# Mutating a minibinder at its interface with a Yersinia adhesin

## The starting design

The starting design was a 67-residue helical minibinder directed against an adhesin from Yersinia, possibly a single domain of that protein.

Target sequence: MLAGLFLPGKKVPDVGAIIVSDRIAFSTKQLDKKFKHAADFDVVTTKKNSETLKQYETAIKNHIDDTTTFEKGTYGFVKDSKVFFNPTTNNAVVIGKSGEFITGFKVIPGTPQYDNLMKNGVLR

Starting binder sequence: QTAEERKAAYLKEGGRGVLAFYKQFLRPQHVARYRDVAARLEAMDSADDIWTLMDDFRDSMNRSFAQ

A model of the two together, with the target as the first chain:
Amino acid sequence: MLAGLFLPGKKVPDVGAIIVSDRIAFSTKQLDKKFKHAADFDVVTTKKNSETLKQYETAIKNHIDDTTTFEKGTYGFVKDSKVFFNPTTNNAVVIGKSGEFITGFKVIPGTPQYDNLMKNGVLR
Amino acid sequence: QTAEERKAAYLKEGGRGVLAFYKQFLRPQHVARYRDVAARLEAMDSADDIWTLMDDFRDSMNRSFAQ
Repeated sequence: MLAGLFLPGKKVPDVGAIIVSDRIAFSTKQLDKKFKHAADFDVVTTKKNSETLKQYETAIKNHIDDTTTFEKGTYGFVKDSKVFFNPTTNNAVVIGKSGEFITGFKVIPGTPQYDNLMKNGVLR
Repeated sequence: QTAEERKAAYLKEGGRGVLAFYKQFLRPQHVARYRDVAARLEAMDSADDIWTLMDDFRDSMNRSFAQ
């Protein structure tokens, strides 16, 4: 039993929870609304247009497909949402109940927002 | 009640949760904005407006805390 080889209590990515970014529904409206966070995902530009919105979408997909990204909690503002957190970048991506992209941004260590996500599983 | 009205009511409830969370950590420089956002939230009927209001509030608070 491969899953049974890992020590109890150690944080190990749940291979059964690996998500596929191809199943995420992106809307132009939502990407546009959340583009203010694009720099957190290394999309650094002064231009907001179809090309840079696509770059932001691609960065979100790369975050989801990154093997260090794992599901951690929910976004308190959106019922039944899932937060996909990367502990290397501290970026979080929020996916809605129906698989829709909600938002993505960096969660800063030492802030109440970070602490609440880590301690209580709720991104505020 | 229409679907849009239900969405707005749901987001208003969520906004109250965000405000209640950040209320615990307010510093003196945050109080005026907190009061303004709380009053505006209760007066809003548009889901998109509520979303934008709370998104901006959250960003502002977390930028302040990150310093």

All structures and effects on binding came from a prediction model's assessment of the interface, and none was measured.

The binder contacted the target through helices 1 and 3. Binder Leu11, Trp51 and Met54 surrounded target Phe77, in a loop that binder Tyr10 also touched. Binder Phe21, Phe25 and Phe65 gathered around target Pro112, while binder Tyr22 and Arg58 met target Arg124. Aspartates 48, 55, 56 and 59 of the binder formed salt bridges with target Lys29, Lys34 and Lys36. Each round was compared with the parent sequence, the best design up to that point.

## The outer half of helix 3

In round 1, A66E was predicted to be severely damaging. Glutamate lay against target Ile108 as alanine had, and binder Asn62 gained a hydrogen bond to target Gln113. The cost may have come from placing a charge against a hydrocarbon side chain.

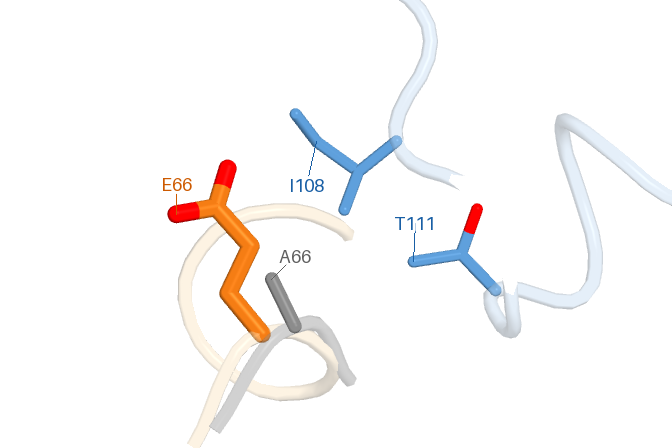
Binder mutation A66E near target Ile108 and Thr111, with the old side chain gray, the new one orange and target residues blue. Here and below, any dashes link polar atoms that lie close in one sampled model; the text follows the consensus of the predictions, so the two can differ.

Round 2 combined D56Q + F65W and was far inferior by the score. Binder Asp56 had paired with target Lys36, and Phe65 had rested on target Thr111 and Pro112. The variant could not be placed reliably, so lost charge and added bulk remained inseparable as possible causes.

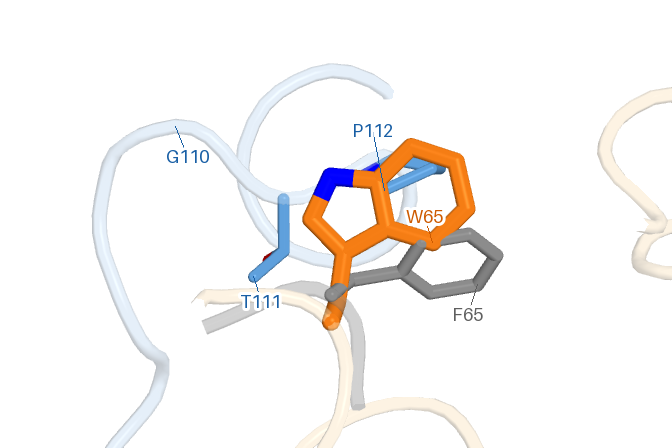
F65W beside target Gly110, Thr111 and Pro112.

R58M, in round 3, was predicted to be advantageous and entered the parent sequence. Arginine had packed against target Tyr75 and Arg124, hydrogen bonding to Tyr75 and to the Arg124 backbone. Methionine instead lay against the rings of target Tyr75 and Phe77. Binder Val18 also reached Phe77, although binder Tyr10 lost its hydrogen bond to the target Lys79 backbone. Better nonpolar packing and removal of a positive charge beside Arg124 plausibly outweighed the lost bonds.

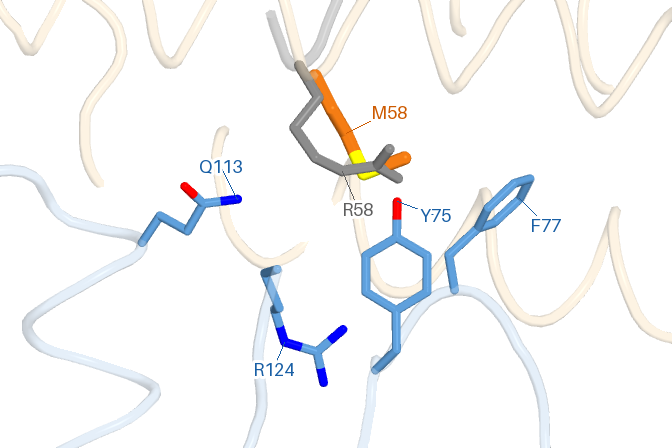
R58M among target Tyr75, Phe77, Gln113 and Arg124.

## Contacts around target Phe77 and Pro112

Round 4 introduced L11Y, which was predicted to be highly damaging. Leucine in helix 1 had packed against target Phe77, whereas the tyrosine variant gave no dependable binding arrangement. A larger, rigid ring may not have fitted there.

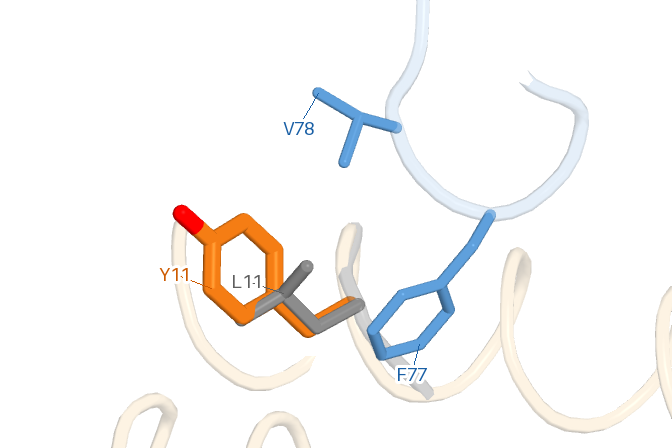
The L11Y variant superimposed on the earlier design's pose, with target Phe77 and Val78.

Y10W + F21M proved much inferior by the score in round 5. Within helix 1, Trp10 contacted target Val78 and Lys79, where tyrosine had only grazed Lys79. Met21 retained the phenylalanine's partners, target Pro112, Asn116 and Arg124. These contacts did not explain the decline, and neither mutation was tested alone.

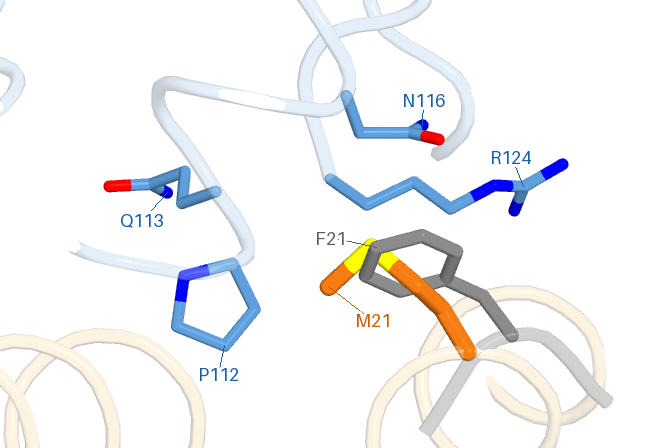
F21M with target Pro112, Gln113, Asn116 and Arg124.

In round 6, F65M was inferior by the score. Methionine near the end of helix 3 kept the contact with target Pro112 but lost that with Thr111. A flat aromatic ring probably covered this surface better than a slender chain.

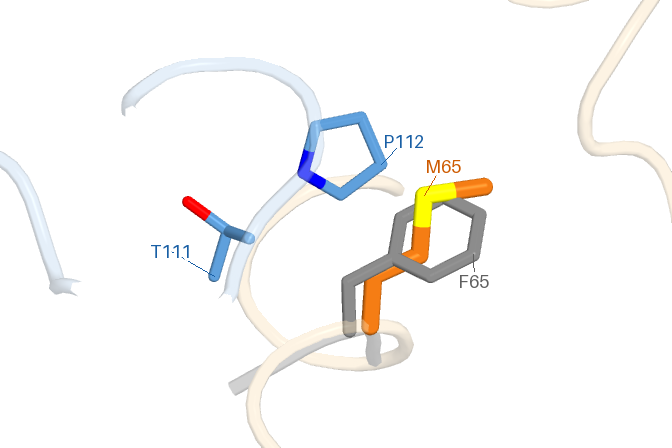
F65M next to target Thr111 and Pro112.

The round 7 mutation, F25T, was predicted to be very damaging. The helix 1 phenylalanine had packed against target Pro112, and without it the model found no convincing complex. Threonine was presumably too short and polar to replace a ring against proline.

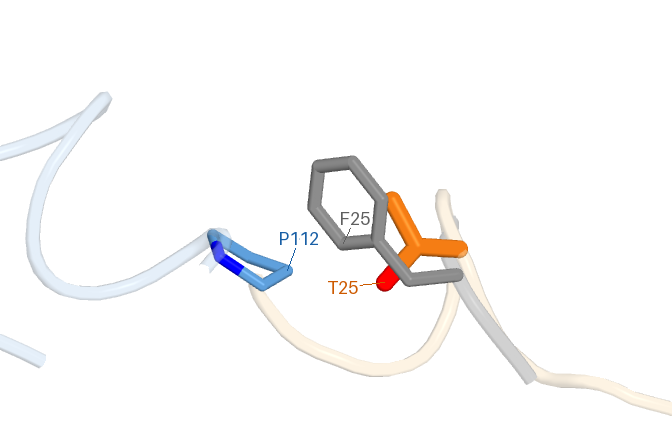
The F25T variant overlaid on the earlier design's pose, near target Pro112.

## The target-facing side of helix 3

M58Q was far inferior by the score in round 8. Methionine's packing against target Tyr75 and Phe77 gave way to an uncertain pose. Glutamine is similar in length, but its polar amide may have suited those rings poorly, without the reach that had let arginine form hydrogen bonds.

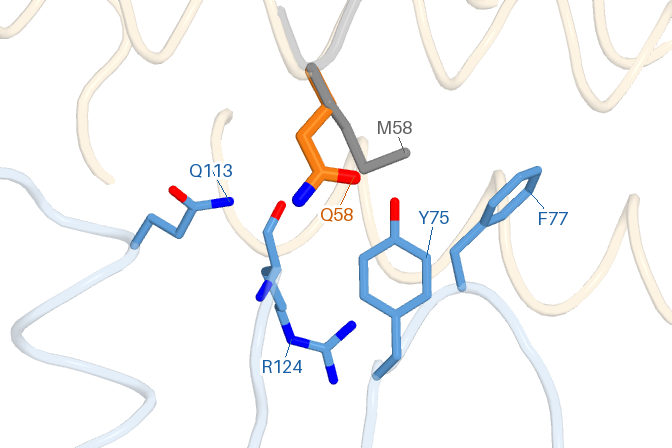
The M58Q variant placed on the earlier design's pose, with target Tyr75, Phe77, Gln113 and Arg124.

Round 9 tested M58W, also predicted to be severely damaging. No reliable arrangement emerged, which suggested that the space beside target Tyr75 and Phe77 could not take a broad, rigid indole.

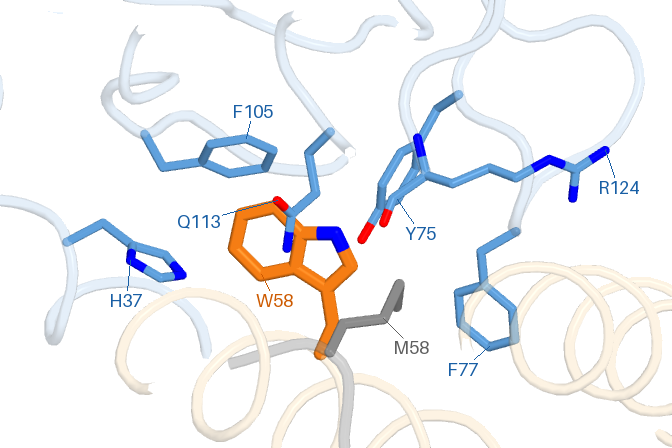
M58W with target His37, Tyr75, Phe77, Phe105, Gln113 and Arg124.

In round 10, F65L was markedly inferior by the score. Phenylalanine had spanned target Thr111 and Pro112, but the leucine variant could not be positioned with confidence. Together with the methionine result, this implied that hydrophobicity alone was insufficient and that the ring's shape mattered.

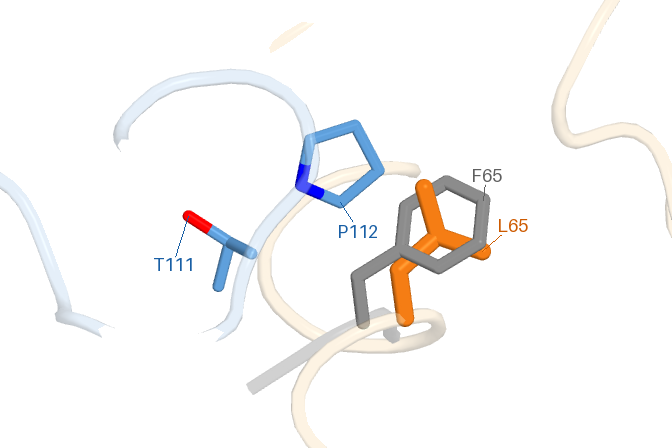
The F65L variant superimposed on the earlier design's pose, beside target Thr111 and Pro112.

D55Q, in round 11, was predicted to be highly damaging. Aspartate had bridged target Lys34 and Lys36, and the neutral replacement left the complex poorly defined. Negative charge between these lysines appeared to be important.

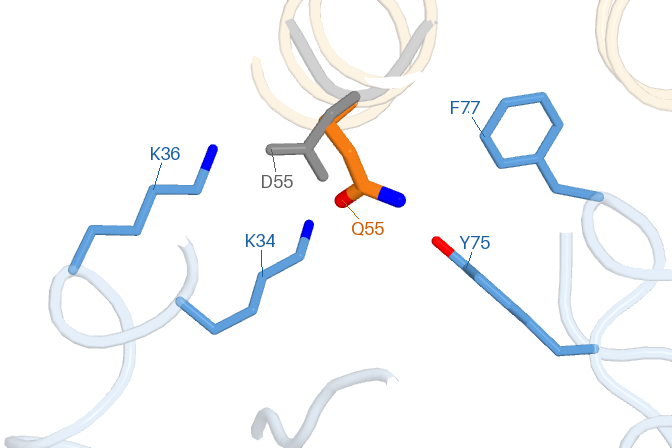
The D55Q variant overlaid on the earlier design's pose, with target Lys34, Lys36, Tyr75 and Phe77.

Round 12 made M58I, which was far inferior by the score. Although isoleucine is nonpolar, it yielded no trustworthy pose against target Tyr75 and Phe77. Branching close to the backbone may have been the obstacle, since arginine and methionine, the two better-performing residues here, both have long, flexible chains.

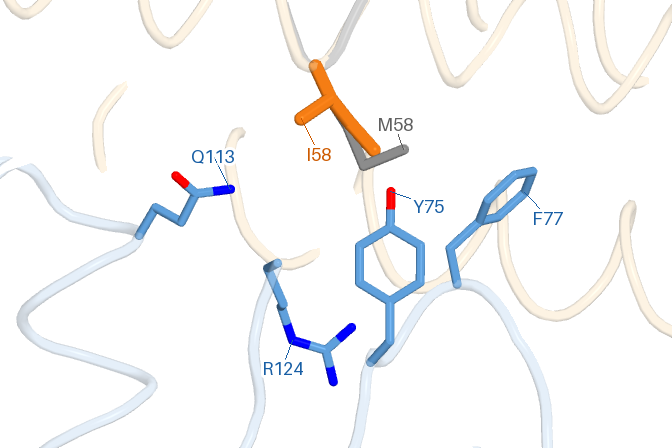
The M58I variant placed on the earlier design's pose, with target Tyr75, Phe77, Gln113 and Arg124.

## Neighbors of target Arg124 and Phe77

In round 13, G17D was predicted to be advantageous and was carried into the parent sequence. The helix 1 glycine had offered target Arg124 only a backbone hydrogen bond, whereas aspartate formed a salt bridge with it. The benefit likely came from supplying a complementary charge where there had been no side chain.

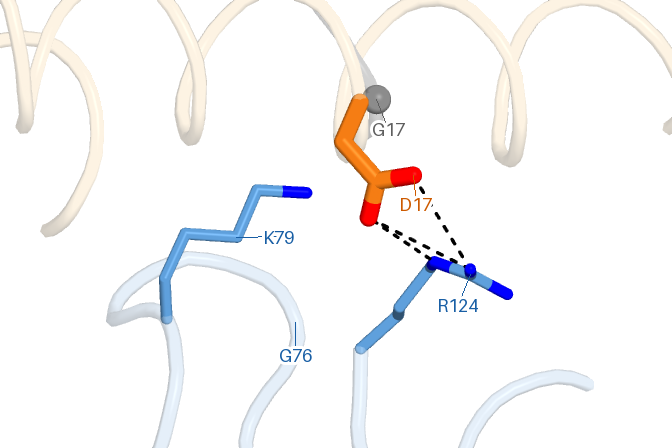
G17D with target Gly76, Lys79 and Arg124.

M54I was predicted to be tolerated in round 14, scoring about level with the parent sequence, which was retained. Both helix 3 side chains packed against target Phe77. Contacts from binder Ile50 to Phe77 and from binder Trp51 to target Lys34 disappeared at little apparent cost. Position 54 thus seemed less particular about shape than position 58.

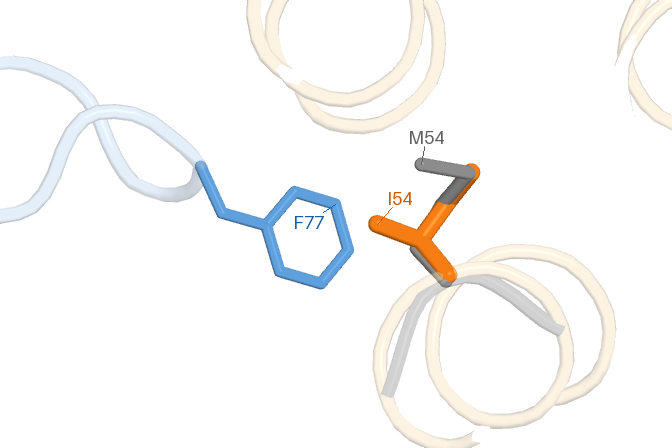
M54I against target Phe77.

## The target's lysine cluster

Round 15 paired Y10D + W51E and was superior by the score, so both mutations joined the parent sequence. Tyr10 had by then regained its packing on target Val78 and Lys79 and its hydrogen bond to the Lys79 backbone, whereas Asp10 only brushed Lys79. Trp51 had contacted target Lys33, Lys34, Phe77, Val78 and Ile102. Glu51 still packed against Lys33 and Phe77, while adding salt bridges to Lys33 and Lys34 and a hydrogen bond to target Gln30. Binder Asp56 replaced Asp55 as a partner of target Lys36. Additional acidity probably suited this basic surface, but neither mutation could be credited individually.

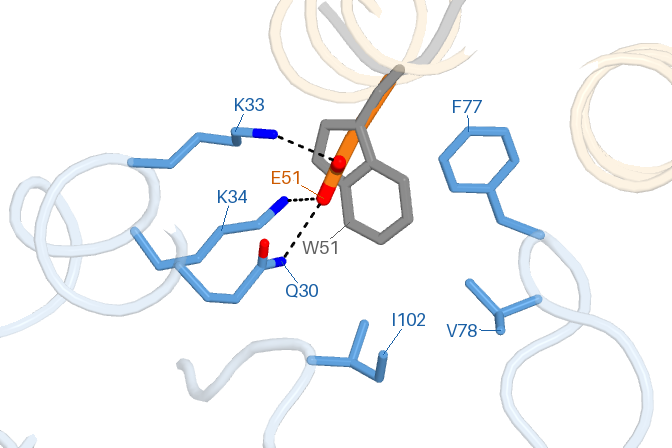
W51E with target Gln30, Lys33, Lys34, Phe77, Val78 and Ile102.

D48N, in round 16, was essentially equivalent by the score and was not adopted. Salt bridges to target Lys29 and Lys33 became a hydrogen bond to Lys33, and binder Asp17 no longer packed against target Arg124. Charge appeared more dispensable here than at position 55, perhaps because nearby Glu51 also engaged Lys33.

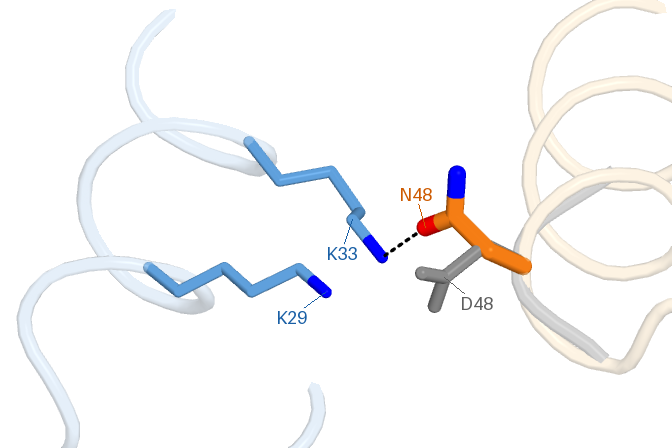
D48N near target Lys29 and Lys33.

## The middle of helix 1

In round 17, G14P + Y22F was predicted to be damaging. Pro14 packed against target Phe77, where glycine had made only glancing contact with Gly76 and Phe77. Phe22 stayed against target Arg124 but lacked the tyrosine's hydrogen bond to its backbone. Binder Asp17 lost its packing and salt bridge with Arg124, and binder Asp48 its bridge to target Lys33. Binder Asp55 regained target Lys36, and binder Asn62 bonded to the Arg124 backbone. Helix distortion by proline, loss of the hydroxyl, or both could have been responsible.

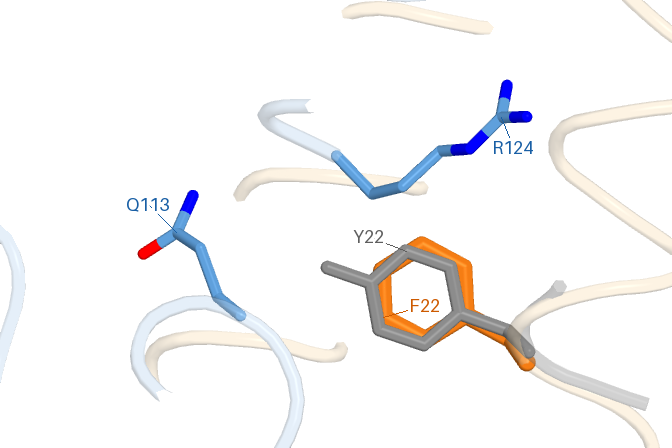
Y22F with target Gln113 and Arg124.

## The resulting design

The best design was that of round 15, carrying Y10D + G17D + W51E + R58M. It was far superior to the starting design by the score, and its interface was predicted with confidence.

Final binder sequence: QTAEERKAADLKEGGRDVLAFYKQFLRPQHVARYRDVAARLEAMDSADDIETLMDDFMDSMNRSFAQ

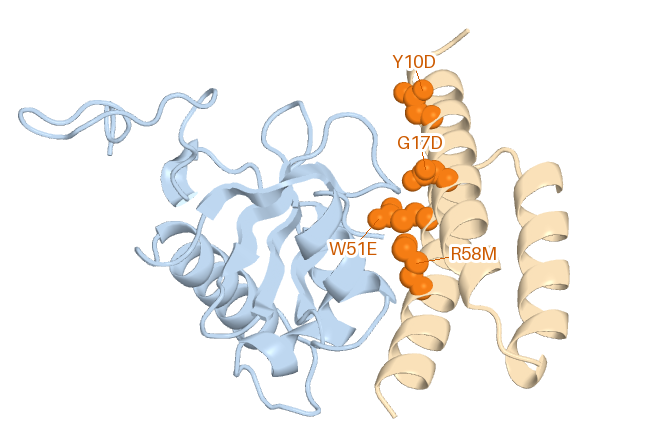
The whole final complex, with the target pale blue, the binder pale orange and side chains that differ from the start as orange spheres.

## What the target wanted from a binder

The predictions favored close nonpolar packing at two sites. At target Tyr75 and Phe77, this meant a slender methionine at binder position 58 and leucine at 11, with either methionine or isoleucine at 54. At target Pro112, it meant phenylalanine at 25 and 65, accompanied by Phe21, which was never changed alone.

Around these sites, the predictions favored acidic side chains facing the target's positive charges. Binder Asp17 paired with target Arg124 alongside Tyr22, and binder Asp55 anchored an acidic stretch facing the lysines that included Glu51, Asp56 and Asp59. Support for Glu51 came only jointly with Asp10, and position 48 accepted a neutral amide.

The changes to avoid, by these predictions, were glutamine, tryptophan or isoleucine at binder position 58, tyrosine at 11, loss of the rings at 25 or 65, and neutralization of Asp55. Acidity was not favored everywhere, since position 66, against target Ile108, did much better with alanine than with glutamate.